Researcher: The target is a DUF5648 domain-containing protein from Sphaerobolus stellatus.

Target sequence: MSHSKGQLLRVVKVQDHAYTASQQEFTTWTTSQGYIAERPLGYIFKDQEPGTVPLYTLFNIGAVDHYYTTSEFDRYSFAQNGYTYLGIVGYVYLHSEGIEGAIPVYTSYSPAGRDHFYTEQEEEINRSLTVFGYRDKKLAFHILSA

Starting minibinder: QENLPMTGEEQRKAEALLAEVRGKVKELRAKGEGDVLVKKVVQFFQKLMEKYGLPEKLRDQIFRRVLVLMQ

Predicted complex (target, then binder):
Amino acid sequence: MSHSKGQLLRVVKVQDHAYTASQQEFTTWTTSQGYIAERPLGYIFKDQEPGTVPLYTLFNIGAVDHYYTTSEFDRYSFAQNGYTYLGIVGYVYLHSEGIEGAIPVYTSYSPAGRDHFYTEQEEEINRSLTVFGYRDKKLAFHILSA
Amino acid sequence: QENLPMTGEEQRKAEALLAEVRGKVKELRAKGEGDVLVKKVVQFFQKLMEKYGLPEKLRDQIFRRVLVLMQ
């Protein structure tokens, strides 16, 4: 059995935030596609562990927006509404009960930027709402702090 | 992948919903509409969740059964 924990990395370009646990993808984004590296989030699993679920990634080229969800319904629904399913970025938790080191990741959406934003920092998600015009704060999933 | 407990009434509503979805899948395939099957079933499923008053927290676990019907 292989256990592979990786850091969830964030990049931004104009009004699109993108997330990966792949160092190769991160490097491609920051060296070849004009993305700017931001502070990394916590840790996710690259292979499924007990109690974890897939974190799906989708991309809408028209909106220039990366969307991340653990919901199979949302994966299929967004795929019918302009998003292309790109696969599983990693495996995450739906809650923190009985999981040492699990921390919440929040999400918000900017209608003006057509951008989904994710952060484990409560101050950062709140600033997205009050300063940057994001809306609809939701709990998205849980990751590991270390 | 988590399955929340359902009340007996919710279970009966979910089974009724799944029966309607099964019929819709059969109808679409008989019409040769396999290329729009997923789109139409997703839309139909969403309407059925509203019709039966099933709470959103059950949506993903019921939808996983819808996925099986679409195979």

Modeller: All structures and effects on binding described here come from a prediction model, not from laboratory measurement.

Researcher: What happens with Lys39 to Asn and Phe63 to Tyr in the binder?

Modeller: That variant is predicted to bind far worse, so the starting design remains the running best. Lys39, in helix 2, originally rests against the target's Gln80, and Phe63, in helix 3, against its Glu72, Phe73 and Tyr76. The variant has no reliable placement. Tyrosine's hydroxyl may be hard to bury there, but either replacement could be responsible.

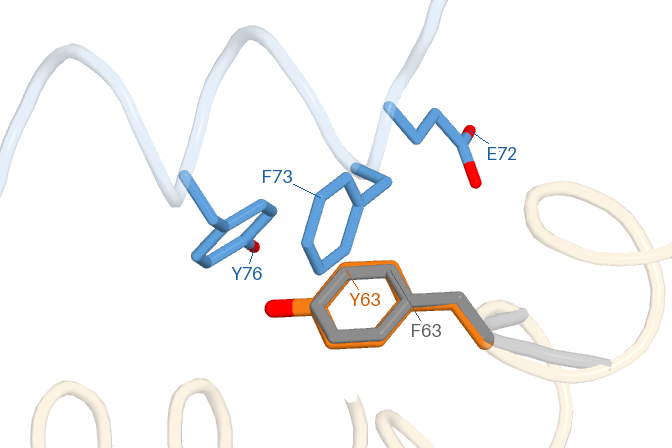
Phe63 to Tyr, overlaid on the earlier pose near target Glu72, Phe73 and Tyr76, with the old side chain gray, the new one orange and target residues blue. Each close-up shows one of several predicted models, with close polar atoms joined by dashes; a bond that most other predictions lack is treated as absent in the text.

Researcher: And Asp60 to His alone?

Modeller: Predicted affinity is far lower. Asp60, in helix 3, hydrogen bonds to the target's Ser71 and the backbone of its Glu72 and Phe73. With histidine, no convincing complex emerges. A carboxylate is well suited to accepting bonds from hydroxyl and backbone NH groups, an arrangement the bulkier, mostly neutral ring probably cannot reproduce.

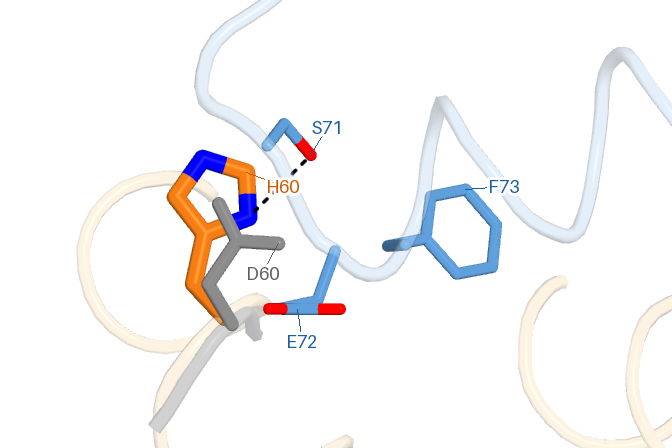
Asp60 to His, beside target Ser71, Glu72 and Phe73.

Researcher: How about Glu2 to Arg with Val42 to Ala?

Modeller: By the model, it is less likely to bind, and its placement is uncertain. In the running best, Glu2 reaches from a loop to hydrogen bond with target His95, while Val42 in helix 2 touches target Phe73 and Ser77. The charge reversal, the smaller nonpolar surface or both could be to blame.

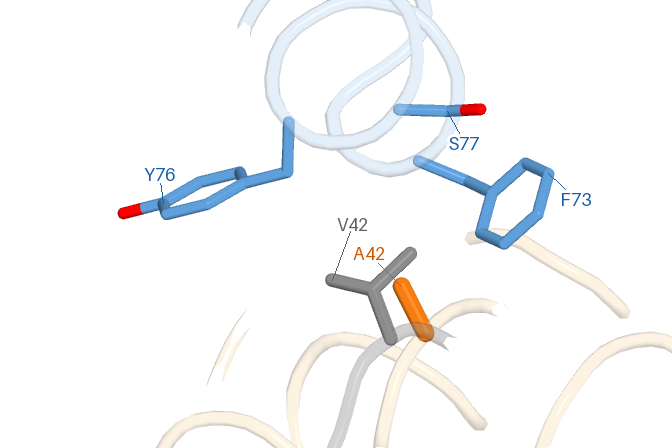
Val42 to Ala, with target Phe73, Tyr76 and Ser77.

Researcher: What does Val42 to Ile do?

Modeller: It is expected to enhance affinity, and this variant becomes the running best. Isoleucine keeps valine's contacts with target Phe73 and Ser77 and also reaches Tyr76. Its extra carbon plausibly fills space beside the two aromatic rings while preserving the branched shape.

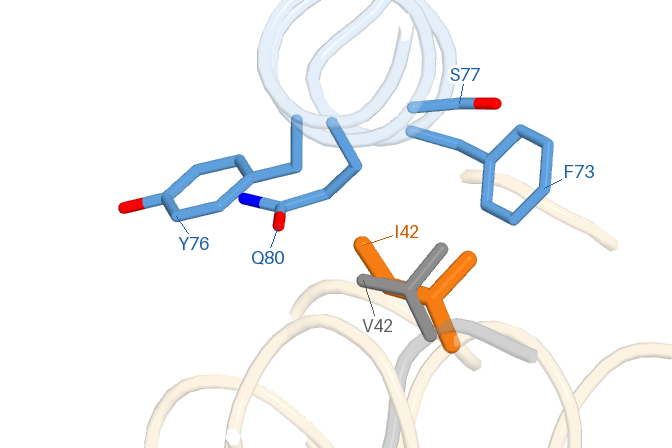
Val42 to Ile, with target Phe73, Tyr76, Ser77 and Gln80.

Researcher: What about Phe45 to Leu?

Modeller: The variant is predicted to bind worse. Both side chains meet target Phe73 from helix 2, so the contacts alone do not explain the difference. Perhaps an aromatic ring offers that phenylalanine a broader, better matched surface than leucine does.

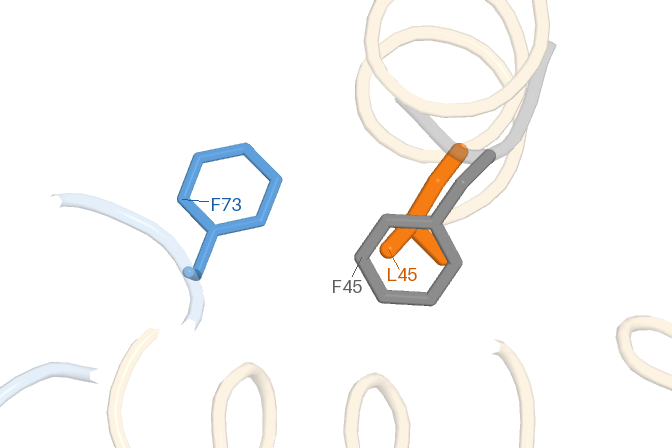
Phe45 to Leu, next to target Phe73.

Researcher: Suppose Ile42 to Val comes with Gln46 to Arg?

Modeller: That is inferior by the score. Arg46, in helix 2, keeps glutamine's contact with target Phe73 and adds a hydrogen bond to target Ser77, but valine gives up target Tyr76. Undoing the earlier gain at position 42 may account for the drop, so arginine's own effect is unclear.

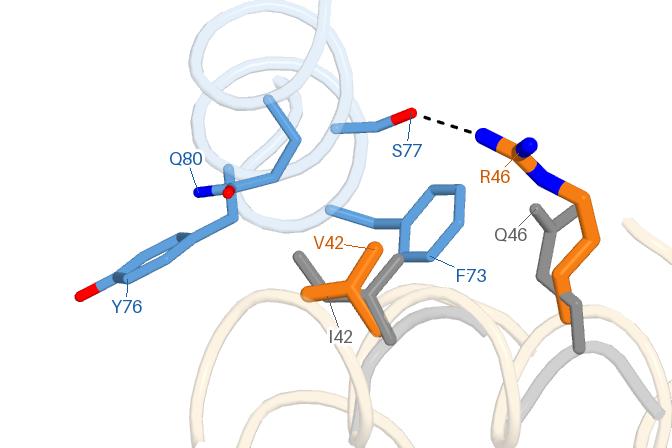
Ile42 to Val and Gln46 to Arg, with target Phe73, Tyr76, Ser77 and Gln80.

Researcher: And Glu2 to Asp with Lys39 to Arg?

Modeller: Predicted affinity is lower, although both charges are preserved. Glu2 only grazes target His95 in the running best, and aspartate brushes it and neighbouring Leu94 just as lightly. Arginine lies against target Gln80, as lysine does. These small differences offer no clear explanation.

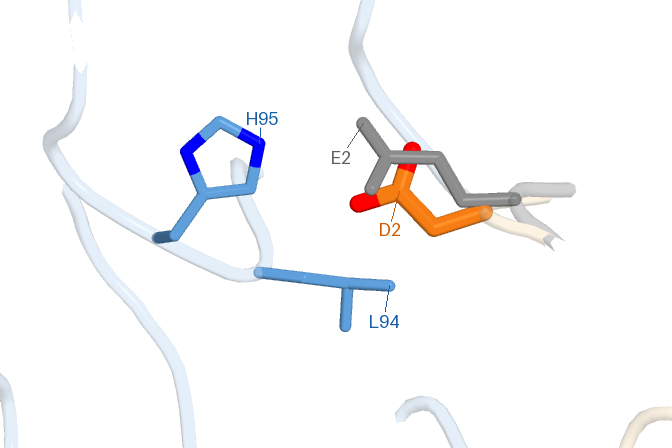
Glu2 to Asp, near target Leu94 and His95.

Researcher: What comes of Glu2 to Asp, Arg59 to Gln, Phe63 to Ile and Leu67 to Met?

Modeller: Together they are expected to reduce affinity sharply, and the model cannot settle on a complex. Besides the marginal loop contact, this alters three helix 3 residues: Arg59 touches target Phe73 and forms a salt bridge with Asp74, Phe63 spans target Glu72, Phe73 and Tyr76, and Leu67 meets that same tyrosine. Losing both a charge pair and a ring may be costly, but their effects cannot be separated.

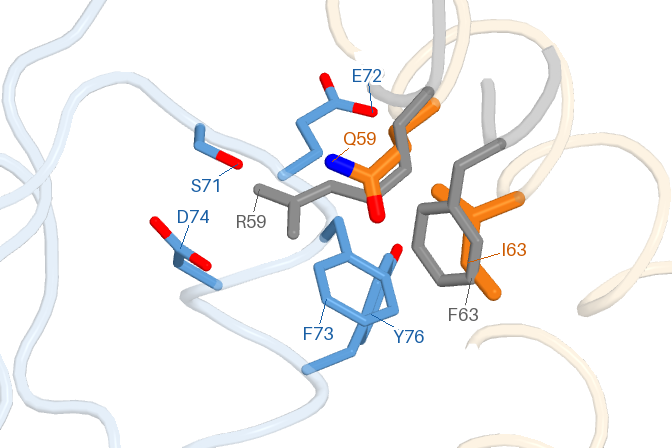
Phe63 to Ile and Arg59 to Gln, with target Ser71, Glu72, Phe73, Asp74 and Tyr76.

Researcher: How do Gly23 to Glu, Glu33 to Met, Ile42 to Val and Leu58 to Tyr fare?

Modeller: The variant is less likely to bind, by the model. Positions 23 in helix 1, 33 in a loop and 58 in helix 3 make no lasting contact with the target before or after. Valine again loses target Tyr76, making it the likeliest cause, though the others could affect the binder's fold.

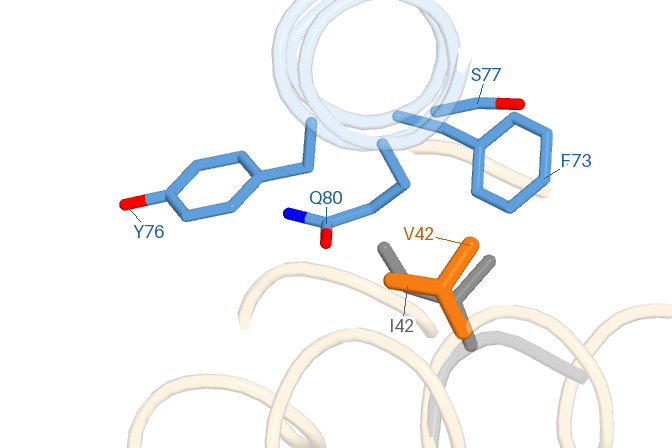
Ile42 to Val, beside target Phe73, Tyr76, Ser77 and Gln80.

Researcher: What about Ala16 to Gln, Asp60 to Glu, Leu67 to Ile and Val68 to Pro?

Modeller: This is predicted to bind better, and all four replacements enter the running best. Glu60 keeps aspartate's hydrogen bonds to target Ser71 and the Phe73 backbone, regains the backbone bond to target Glu72, and nestles against that residue. Ile67 touches target Glu72 as well as Tyr76. Positions 16 and 68 stay off the interface.

Elsewhere, binder Met70 gains contact with target Tyr76, while Arg59 loses its salt bridge and Arg64 its contact with target Glu72. Glutamate's longer reach may help, but no single replacement can take the credit.

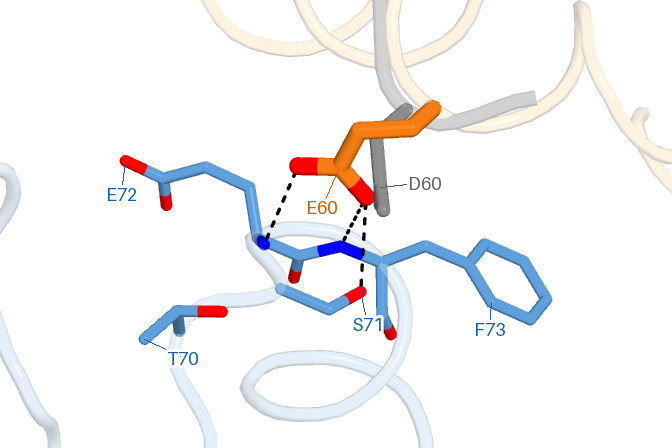
Asp60 to Glu, with target Thr70, Ser71, Glu72 and Phe73.

Researcher: And Ile42 to Arg, Phe63 to Ile, Ile67 to Val and Met70 to Phe?

Modeller: It is far inferior by the score, with no dependable binding arrangement. In the running best, all four residues touch target Tyr76. Introducing a charge and reshaping the other three side chains probably disrupts the nonpolar cradle around that ring.

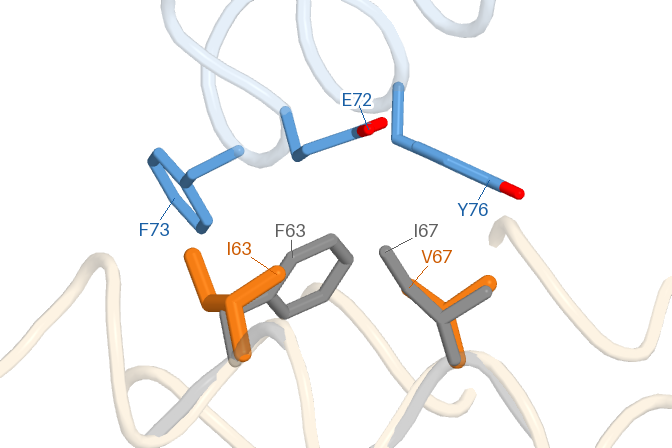
Phe63 to Ile and Ile67 to Val, overlaid on the earlier pose with target Glu72, Phe73 and Tyr76.

Researcher: What if Ile42 to Val accompanies Glu60 to Leu?

Modeller: Predicted affinity is much lower, and the binder's position is unresolved. Leucine's side chain cannot make glutamate's hydrogen bonds to target Ser71 and the adjoining backbone, and valine may fall short of target Tyr76. Since earlier designs with Val42 still dock in the model, I suspect mainly the leucine.

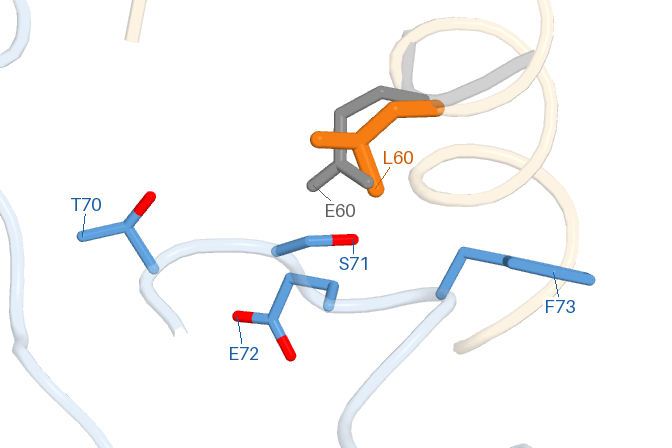
Glu60 to Leu, overlaid on the earlier pose with target Thr70, Ser71, Glu72 and Phe73.

Researcher: How about Glu2 to Leu and Leu58 to Phe?

Modeller: The variant is superior by the score and becomes the running best. Glu2 has no persistent contact by this stage, whereas Leu2 settles against target Leu94, a natural nonpolar pairing. Position 58 remains out of steady contact. Binder Arg64 also regains target Glu72 and hydrogen bonds to the backbone of target Thr70. Leu2 offers the more direct explanation, but Phe58 could help indirectly.

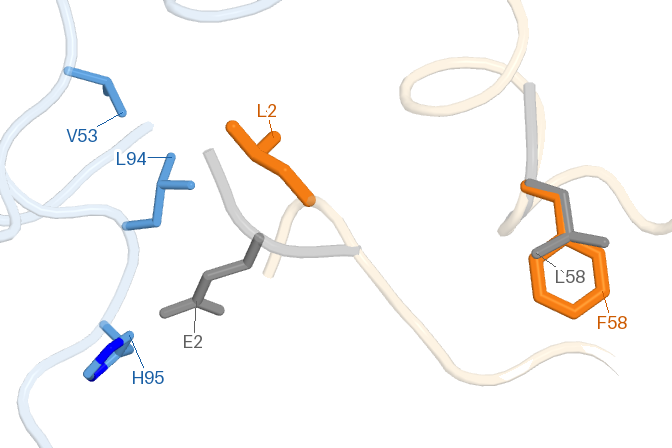
Glu2 to Leu and Leu58 to Phe, with target Val53, Leu94 and His95.

Researcher: What follows from Arg59 to Leu with Glu60 to Val?

Modeller: It is predicted to bind far worse. Leu59 still touches target Phe73 and Val60 still touches target Ser71, but glutamate's hydrogen bonds are gone. Binder Arg64 trades its backbone bond to target Thr70 for a salt bridge with Glu72. That new charge pair apparently cannot make up for what is lost.

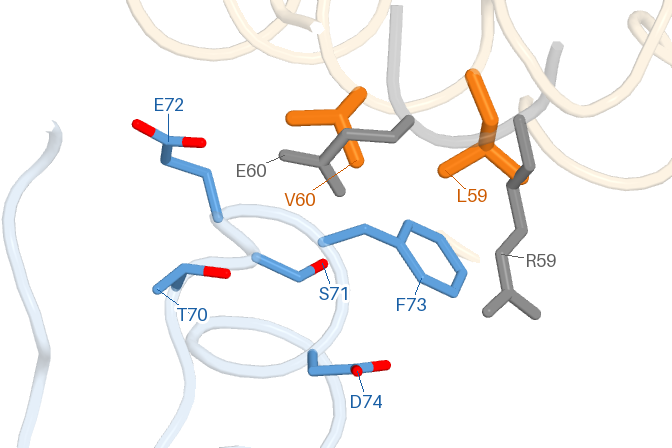
Glu60 to Val and Arg59 to Leu, with target Thr70 through Asp74.

Researcher: And Ile42 to Ala, Arg59 to Lys, Glu60 to Arg and Ile67 to Glu?

Modeller: By the model, binding is far less likely, and no trustworthy complex appears. Arginine puts a hydrogen bond donor where Glu60 accepts bonds, and Glu67 brings negative charge where isoleucine meets target Glu72 and Tyr76. Alanine offers that tyrosine less surface, while lysine changes the side chain beside target Phe73. Any of these might contribute.

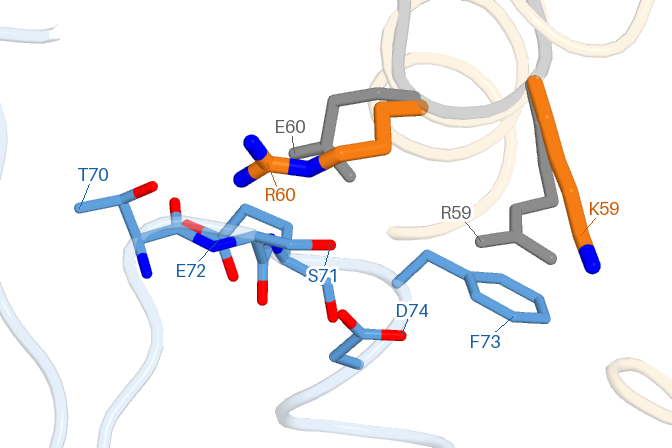
Glu60 to Arg and Arg59 to Lys, overlaid on the earlier pose with target Thr70 through Asp74.

Researcher: What about Lys39 to Tyr, Gln46 to Ile, Glu60 to Val and Arg64 to Asn?

Modeller: These are expected to reduce affinity greatly, leaving the docking uncertain. The original residues at 39 and 46 touch target Gln80 and Phe73, respectively, and those at 60 and 64 bond to the target's backbone. Valine again removes the carboxylate, a plausible cause, so this says little about the other three.

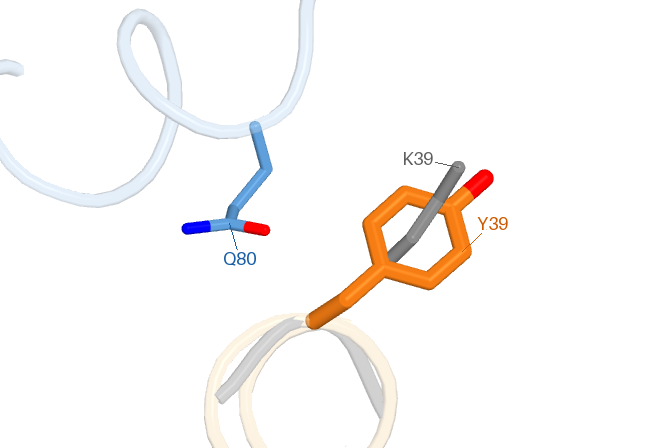
Lys39 to Tyr, overlaid on the earlier pose beside target Gln80.

Researcher: How does Lys39 to Val with Phe63 to Met fare?

Modeller: Predicted affinity is far lower, with no reliable placement. Valine may be too short to reach target Gln80 as lysine does, and flexible methionine may substitute poorly for a flat ring against target Glu72, Phe73 and Tyr76. Neither effect is isolated.

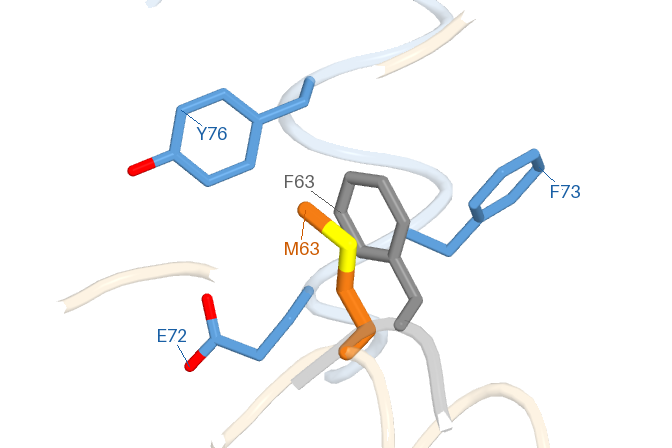
Phe63 to Met, with target Glu72, Phe73 and Tyr76.

Researcher: Which design is best overall?

Modeller: The one carrying Glu2 to Leu, Ala16 to Gln, Val42 to Ile, Leu58 to Phe, Asp60 to Glu, Leu67 to Ile and Val68 to Pro. It is predicted to bind far better than the start, with a confidently modelled interface.

Its sequence: QLNLPMTGEEQRKAEQLLAEVRGKVKELRAKGEGDVLVKKVIQFFQKLMEKYGLPEKFREQIFRRVIPLMQ

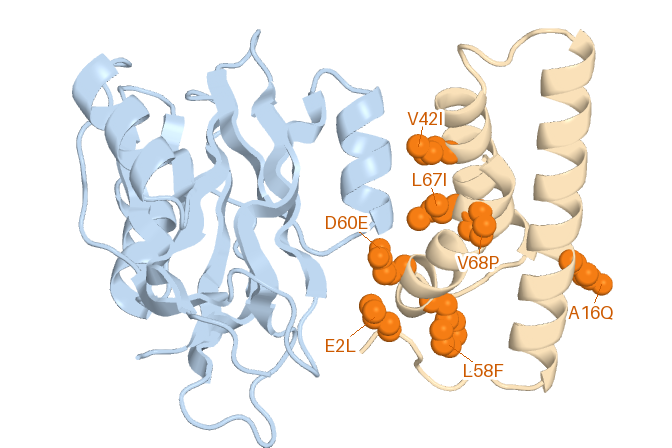
The final complex, with the target pale blue, the binder pale orange and side chains that differ from the start as orange spheres.

Researcher: So what does this target want from a binder?

Modeller: The predictions favor nonpolar cover for the target's Phe73 and Tyr76, supplied by helices 2 and 3. Single replacements support isoleucine over valine at binder position 42 and phenylalanine over leucine at 45. Phe63 touches both rings and seems worth keeping, though it only ever changes alongside other residues. Binder Val38, Ile67 and Met70 surround the tyrosine, while Gln46 and Arg59 flank the phenylalanine.

They also favor a carboxylate at binder position 60, glutamate in the best design, to accept hydrogen bonds from target Ser71 and the backbone of Glu72 and Phe73. At the edges, with less certain individual value, binder Leu2 meets target Leu94, Lys39 meets target Gln80, and Arg64 bonds to the backbone of target Thr70.

Avoid histidine, arginine or nonpolar side chains at 60, and be wary of shrinking or charging the residues around the target's two rings. An extra hydrogen bond or salt bridge elsewhere does not rescue predicted affinity in the variants that give up these central contacts.